How does a small protein grip a surface that mixes charge with grease? At this site, arginines, whose positive charges favor acidic partners, lay beside tyrosines, methionines and other side chains that favor nonpolar company, while a strand offered backbone hydrogen bonds. The target was a CarD-like/TRCF RNAP-interacting domain-containing protein from a Chloroflexota bacterium.

The target sequence was: MFAIGDKVVHPRYGAGTIVDIEEKHMGGEATRYYIIELIGRPSRLMVPVDNAANIGLRPPIRQIQRVFQVLTQEPVPLPSDHRARREQLTELLRTGDPLLIGEVLRNLAWRDHRSRLTEADSKLYQQAQNFLAGELAASQGIDLEEARGQLLSALDFPNEG

The starting design, a 63-residue minibinder, was: DLFEELKEDAPDIAKELSKLLGKNISYEVVRGSGDDDDDDDDDVVRMRIYNGDLLIFMKEEKQ

Predicted starting complex, target first:
């Protein structure tokens, strides 16, 4: 399905590049693995070729502009209760869906704009940024920090004069 | 703190993979000692997930 040089996105660990396909023999059985180097981290993944789709490995979103459309929409207030907020945001981040993660990024950015984020919120905010910046960088062939800057620049908060 | 992050990740990923790929899922998270192959540093943290003896996922990262 994927070839060496292809960009891929892991639903938990984010965007990377297929750098090799290795075969390993275990108990007389040959298994092929994608070797993936993650963007922005000194990390490698190994994922069986035959199970890659089942575990959620996918190409970068084809219509990256849809992420930007989400970022420009009016932000929604997050729950005031710390536990409810953490649970909701963690659930959305675990989807690996760039549109849902875009909503997380937008709404946390607006909360940060109005007041300082808690440490827990700040970690979730960074998680959303890293995931989307990696996917945008993979999609557009640009540097990770350039991608982060584009995402944050797309945020536009209402009534700020 | 990468070792602790992977230790927290591993049971969740193993549970998800058990639902998708079958039974007999196990995992290990190791720090630095299992892949020291000449002058390599000990800063690598590695998570492996198995179905029986078969490796079905690995993540490694240099701290």
């Amino acid at each position: 399905m994927f070839a060496i040089g292809d960009k891929v996105v892991h639903p938990r660990y984010g965007a990377g590049t297929i750098v090799d396909i290795e075969e390993k023999h275990m108990g007389g059985e040959a298994t092929r693995y994608y070797i993936i180097e993650l963007i922005g981290r000194p990390s490698r993944l190994m994922v069986p070729v035959d199970n890659a789709a089942n575990i959620g490995l996918r190409p970068p979103i084809r219509q990256i502009q849809r992420v930007f459309q989400v970022l420009t929409q009016e932000p929604v207030p997050l729950p005031s209760d710390h536990r409810a907020r953490r649970e909701q945001l963690t659930e959305l981040l675990r989807t690996g869906d760039p549109l849902l993660i875009g909503e997380v990024l937008r709404n946390l950015a607006w909360r940060d704009h109005r007041s300082r984020l808690t440490e827990a919120d700040s970690k979730l905010y960074q998680q959303a940024q890293n995931f989307l910046a990696g996917e945008l960088a993979a999609s557009q062939g640009i540097d990770l920090e350039e991608a982060r800057g584009q995402l944050l620049s797309a945020l536009d908060f209402p009534n700020e004069g | 703190d990468l070792f602790e992050e992977l230790k927290e990740d591993a049971p969740d990923i193993a549970k998800e993979l058990s639902k998708l790929l079958g039974k007999n899922i196990s995992y290990e998270v190791v720090r630095g000692s299992g892949d020291d192959d000449d002058d390599d540093d000990d800063d690598v943290v590695r998570m492996r997930i198995y179905n029986g003896d078969l490796l079905i996922f690995m993540k490694e990262e240099k701290q």

The structures and binding effects here were all estimated by computation, and only experiments could confirm them.

The binder met the target mainly through its first helix and third strand. The strand paired with the target backbone at P42, R44 and M46, and the helix lay across the target's R12 and Y13. This design began as the current lead.

The first round tried E5W/E60Q, and the predicted effect was strongly negative. Binder E5, in the helix, had only grazed target R41, but E60, in the strand, had formed backbone hydrogen bonding and a salt bridge with target R44. Glutamine lacks that charge, though the bulky tryptophan may also have contributed. No reliable placement of the binder emerged.

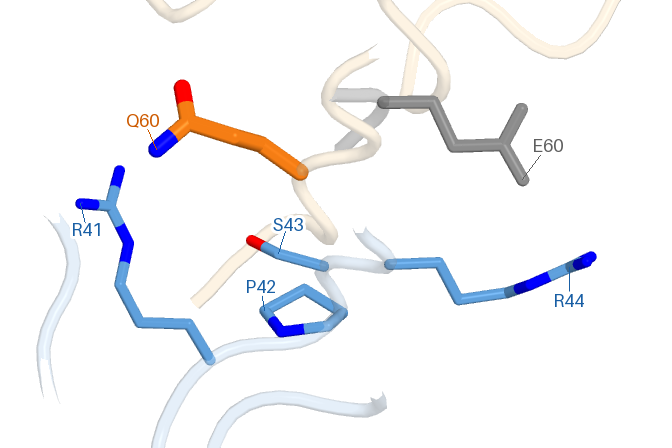
E60Q is overlaid on the earlier pose near target R41 to R44, with the old side chain gray, the new one orange and target residues blue. Here and below, any dashes link polar atoms that lie close in one sampled model; the description keeps to bonds found in a majority of the models.

E16A/E60R also had a large negative predicted effect. Helix residue E16 had made only a glancing contact with target R12. Arginine at 60 would face target R44 with a like charge, a possible liability, although the complex was too uncertain to inspect.

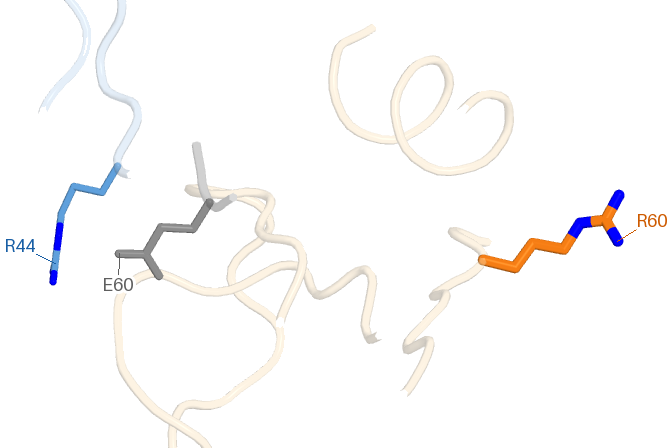
E60R is overlaid on the earlier pose beside target R44.

For F57Y/E60P, the prediction was sharply negative. The binder's F57 had nestled among target H10, Y13, L45 and V47, where an added hydroxyl might fit poorly. Proline at 60 removed both the charge and the backbone NH used in strand pairing. Either could explain why the binding mode became unclear.

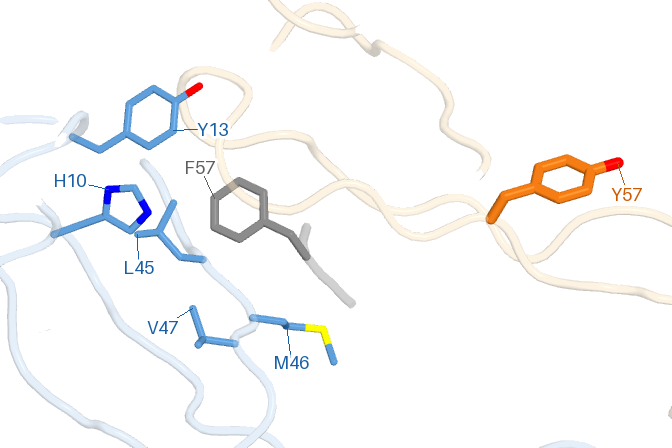
F57Y is overlaid on the earlier pose among target H10, Y13, L45 and V47.

Round four brought E16D/L55A, with a strongly negative predicted effect and no dependable arrangement. Aspartate merely shortened the peripheral acid at 16. The binder's strand residue L55, however, had rested against target M26, Y33 and M46, with a backbone hydrogen bond to Y33. Alanine would probably leave much of that nonpolar patch uncovered.

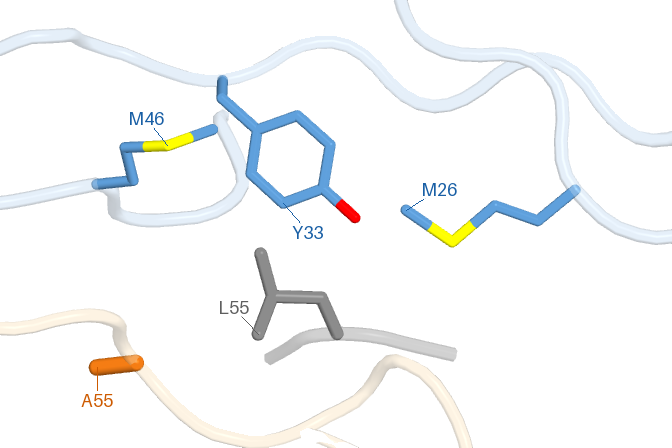
L55A is overlaid on the earlier pose by target M26, Y33 and M46.

Within the helix, D9Y/L21I produced a large negative predicted effect. Binder D9 had made a salt bridge to target R12 and a hydrogen bond to Y13, while L21 leaned on target N51. Tyrosine gave up the charge, and isoleucine, branched near the backbone, suits helices less well than leucine. The model could not settle on a complex.

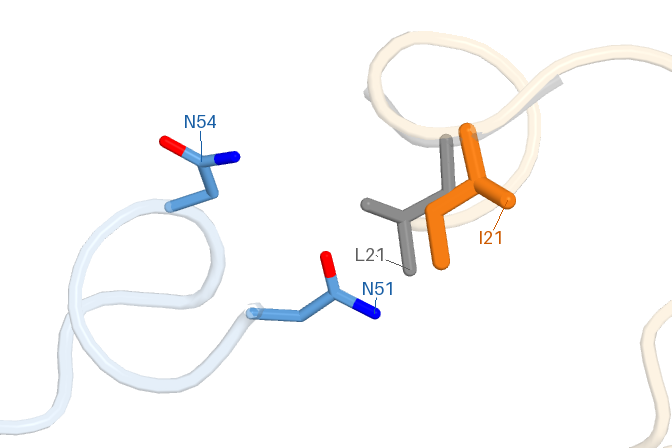
L21I is overlaid on the earlier pose near target N51 and N54.

The predicted effect of L54M/L55W was heavily negative. The binder's L54 had touched target T31, and methionine kept that position nonpolar. Tryptophan at 55 may have been too large for the space beside target M26 and Y33, but the docking was too doubtful to tell.

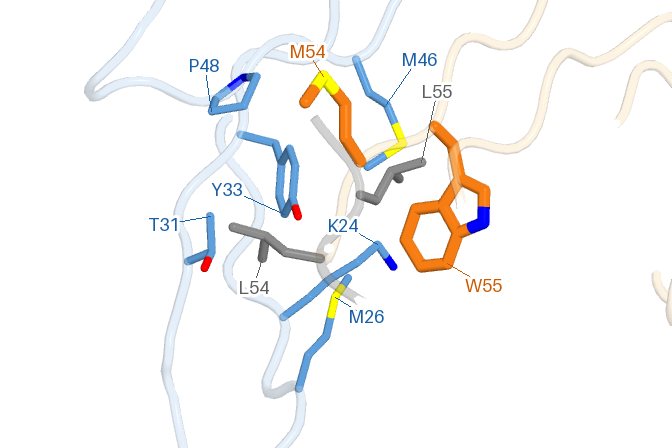
L54M/L55W is overlaid on the earlier pose near target M26, T31, Y33 and M46.

D12Y/L55I came out strongly negative in the prediction. Tyrosine removed the helix acid that had paired with target R94, and isoleucine kept leucine's volume at 55 but moved its branch. Either charge or shape might have mattered, and no trustworthy structure remained to distinguish them.

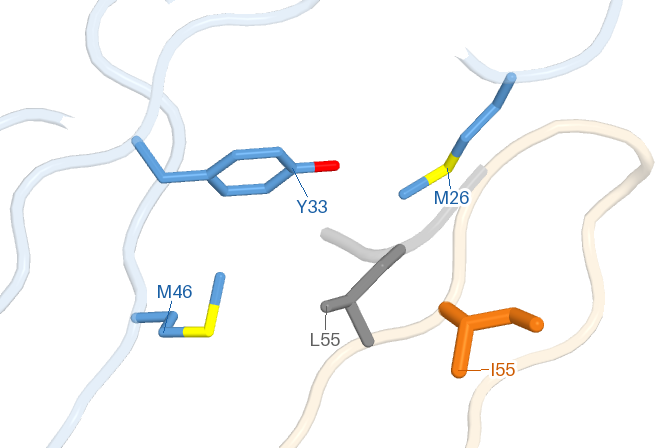
L55I is overlaid on the earlier pose by target M26, Y33 and M46.

With M47K/E60Y, the predicted effect was very negative and the binder's position unresolved. Its M47, on the second strand, had contacted target Y13. Lysine introduced a charge at that nonpolar contact, while tyrosine took away the acid facing target R44.

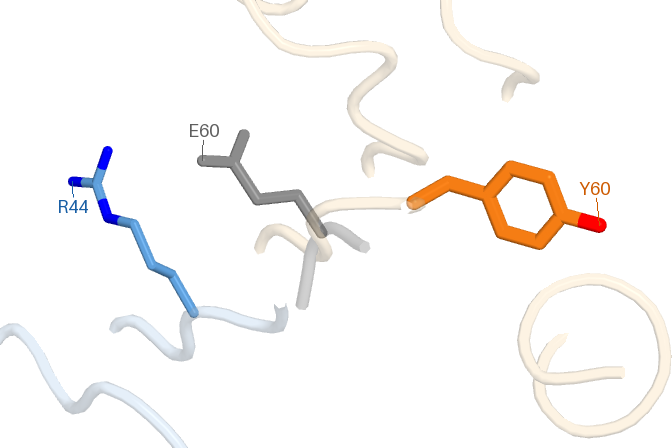
E60Y is overlaid on the earlier pose beside target R44.

Round nine, M47Q/K62T, gave a large negative predicted effect, again without a credible complex. Binder K62 had bonded to target P42 through its backbone, which threonine could in principle still do. Suspicion therefore fell on the more polar residue next to target Y13, though this remained an inference.

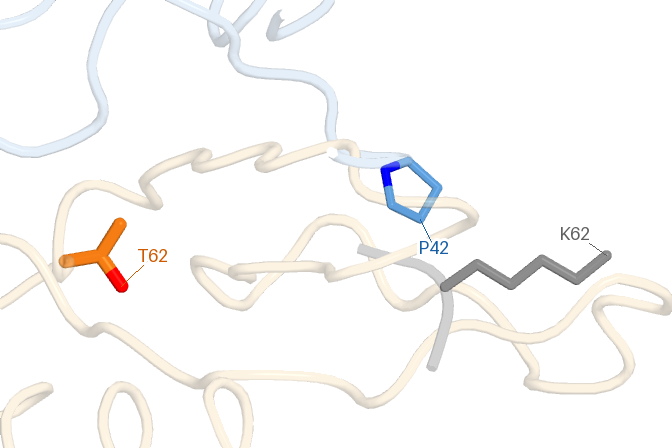
K62T is overlaid on the earlier pose beside target P42.

Next came D12E/L55R, whose predicted effect was strongly negative. Glutamate preserved the charge that had engaged target R94, whereas arginine brought a charge to the nonpolar patch around target M26 and M46. The latter seemed the likelier problem, although the new contacts could not be established.

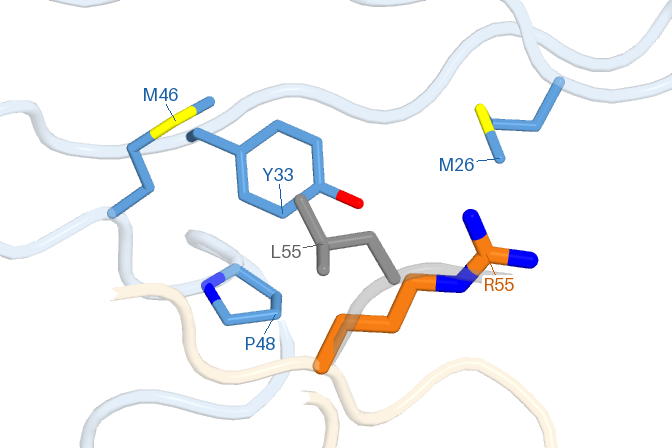
L55R is shown with target M26, Y33, M46 and P48.

D9L/L55Y had a severely negative predicted effect. Leucine at 9 could reproduce neither polar contact to target R12 and Y13, and tyrosine put a broad ring in place of the compact L55. With both helix and strand altered, the binder found no convincing seat.

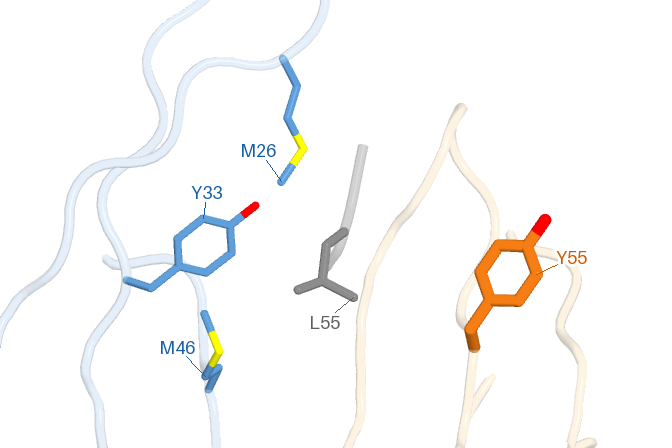
L55Y is overlaid on the earlier pose by target M26, Y33 and M46.

For E60K/K62Y the predicted effect was negative, though less drastically. Binder K60 kept the backbone pairing with target R44 but lost the salt bridge. Y62 kept its backbone bond to target P42 and added side-chain contact there. Elsewhere, binder F57 lost touch with target H10, and E61 with P42. Since this complex survived a charge reversal at 60, the missing salt bridge alone probably did not explain the earlier collapses.

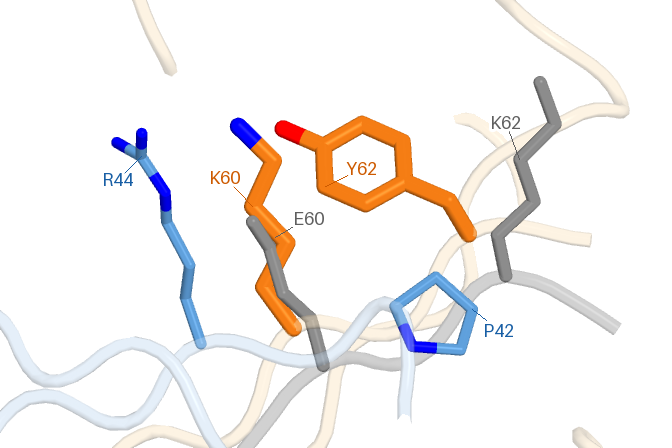
E60K/K62Y is shown with target P42 and R44.

In round thirteen, E16S/L55M was strongly negative by prediction, leaving the binding geometry uncertain. Serine replaced an acid that had just brushed target R12, and methionine was a mild exchange for L55. That even this pair fared poorly suggested a preference for leucine's particular shape, although position 55 was never changed alone.

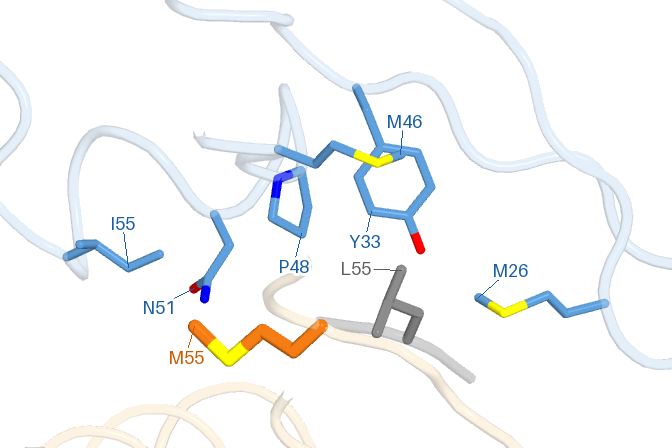
L55M is shown with target residues including M26, Y33 and M46.

The pair L20Y/D53Q carried a large negative predicted effect. The binder's helix residue L20 had only skimmed target N54 and I55, and its loop residue D53 had scarcely reached target M26. Such faint contacts did not explain the loss of a well-defined complex.

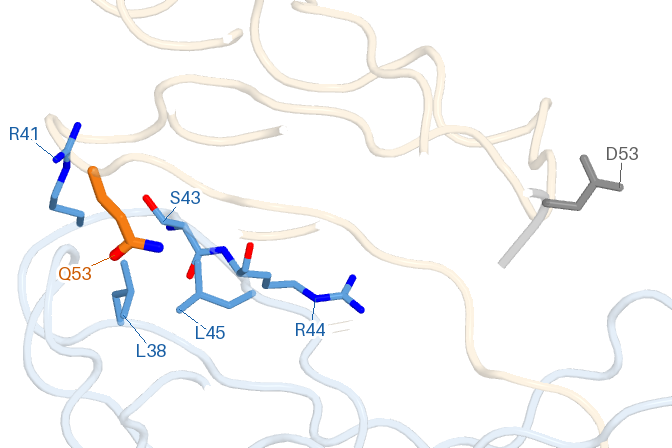
D53Q is overlaid on the earlier pose, with target L38, R41 and S43 to L45 drawn.

Round fifteen tried D12E/M58Y, and the predicted effect was positive. Binder D12 had paired only with target R94, whereas E12, one carbon longer, reached both R94 and R12. On the strand, Y58 preserved methionine's backbone pairing and side-chain contact with target M46. Binder K59 and E60 gained hydrogen bonds to target S43, while E61 lost its bond to S43 and its contact with P42, and L55 parted from target M46.

The extra salt bridge was a plausible source of the gain, but neither substitution was isolated. D12E had also accompanied L55R, which strengthened the suspicion against that arginine. This design became the current lead.

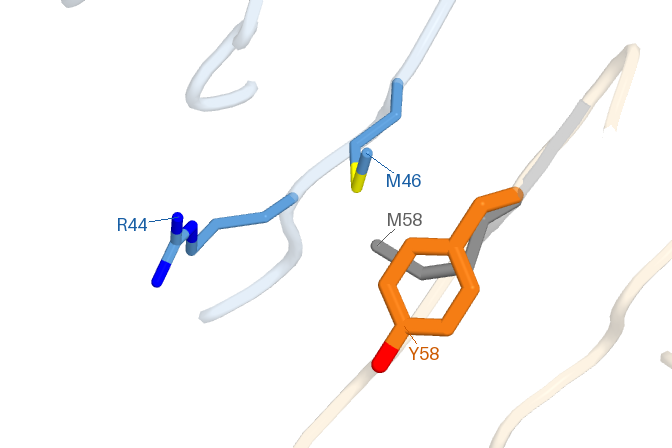
M58Y is shown with target R44 and M46.

On that background, L2W/I13W had a strongly negative predicted effect. Binder L2 had hardly met target R41, but I13 had fitted against target R12 and Y13. Tryptophan may have crowded that helix contact, though no secure model showed it. Neither substitution was kept.

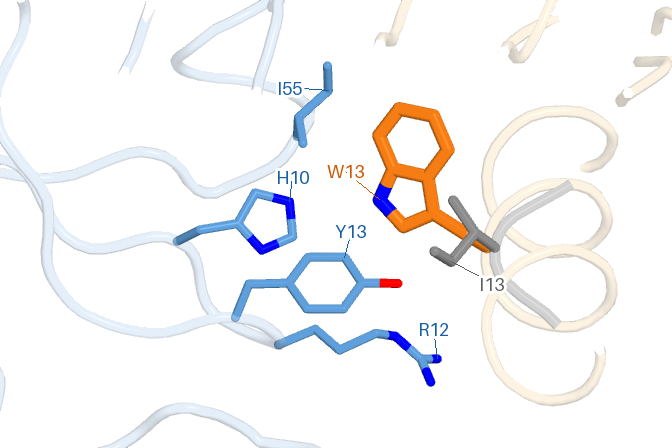
I13W is overlaid on the earlier pose among target H10, R12, Y13 and I55.

L21F/L54K, also made on the current lead, had a positive predicted effect. Binder L21 by then only grazed target N51, and the larger F21 made fuller contact. K54 still lay against target T31, presumably through the nonpolar stem of lysine. Binder L20 also settled against target N54, and E61 regained target P42. Closer helix packing may have helped, but the credit belonged to the pair, and both were kept.

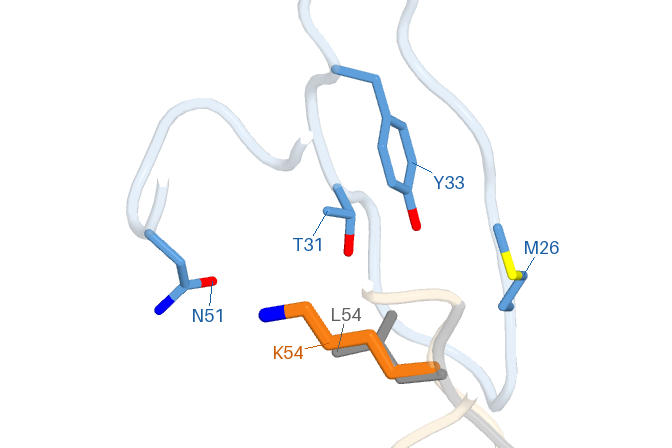
L54K is shown with target M26, T31, Y33 and N51.

That design, carrying D12E/L21F/L54K/M58Y, was the best overall, with a confidently modelled interface and better predicted binding than the start.

Its sequence was: DLFEELKEDAPEIAKELSKLFGKNISYEVVRGSGDDDDDDDDDVVRMRIYNGDKLIFYKEEKQ

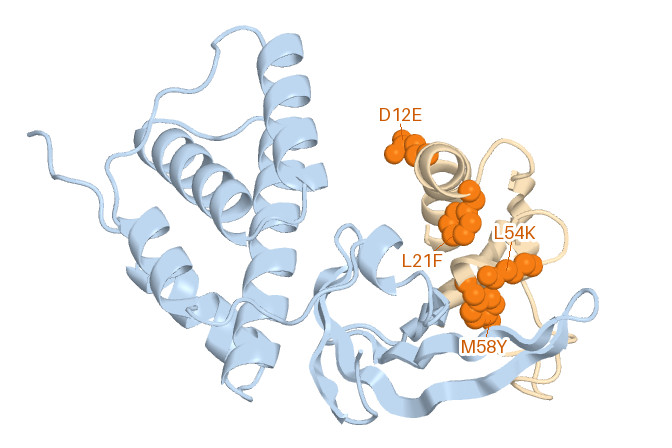
The final complex is shown with the target pale blue, the binder pale orange and the side chains changed from the start as orange spheres.

So what did this target want? The predictions favored a binder strand paired with the target backbone at P42, R44 and M46, with leucine at binder position 55 against target M26 and Y33, and phenylalanine at 57 among target H10, Y13, L45 and V47. They favored glutamate at 60, although its salt bridge was absent from the final model, and E61 supplied one to target R41. Tyrosine at 58 and lysine at 54 were accommodated.

Along the helix, they favored acids at 9, 12 and 16 around target R12, with glutamate at 12 also reaching R94, a compact nonpolar residue at 13, and phenylalanine at 21 against target N51. They disfavored designs that replaced L55 or E60, removed the acids at 9 or 12, put tryptophan at 13, or made 47 polar. Because the substitutions always came in pairs, each of these single-position preferences remained an inference.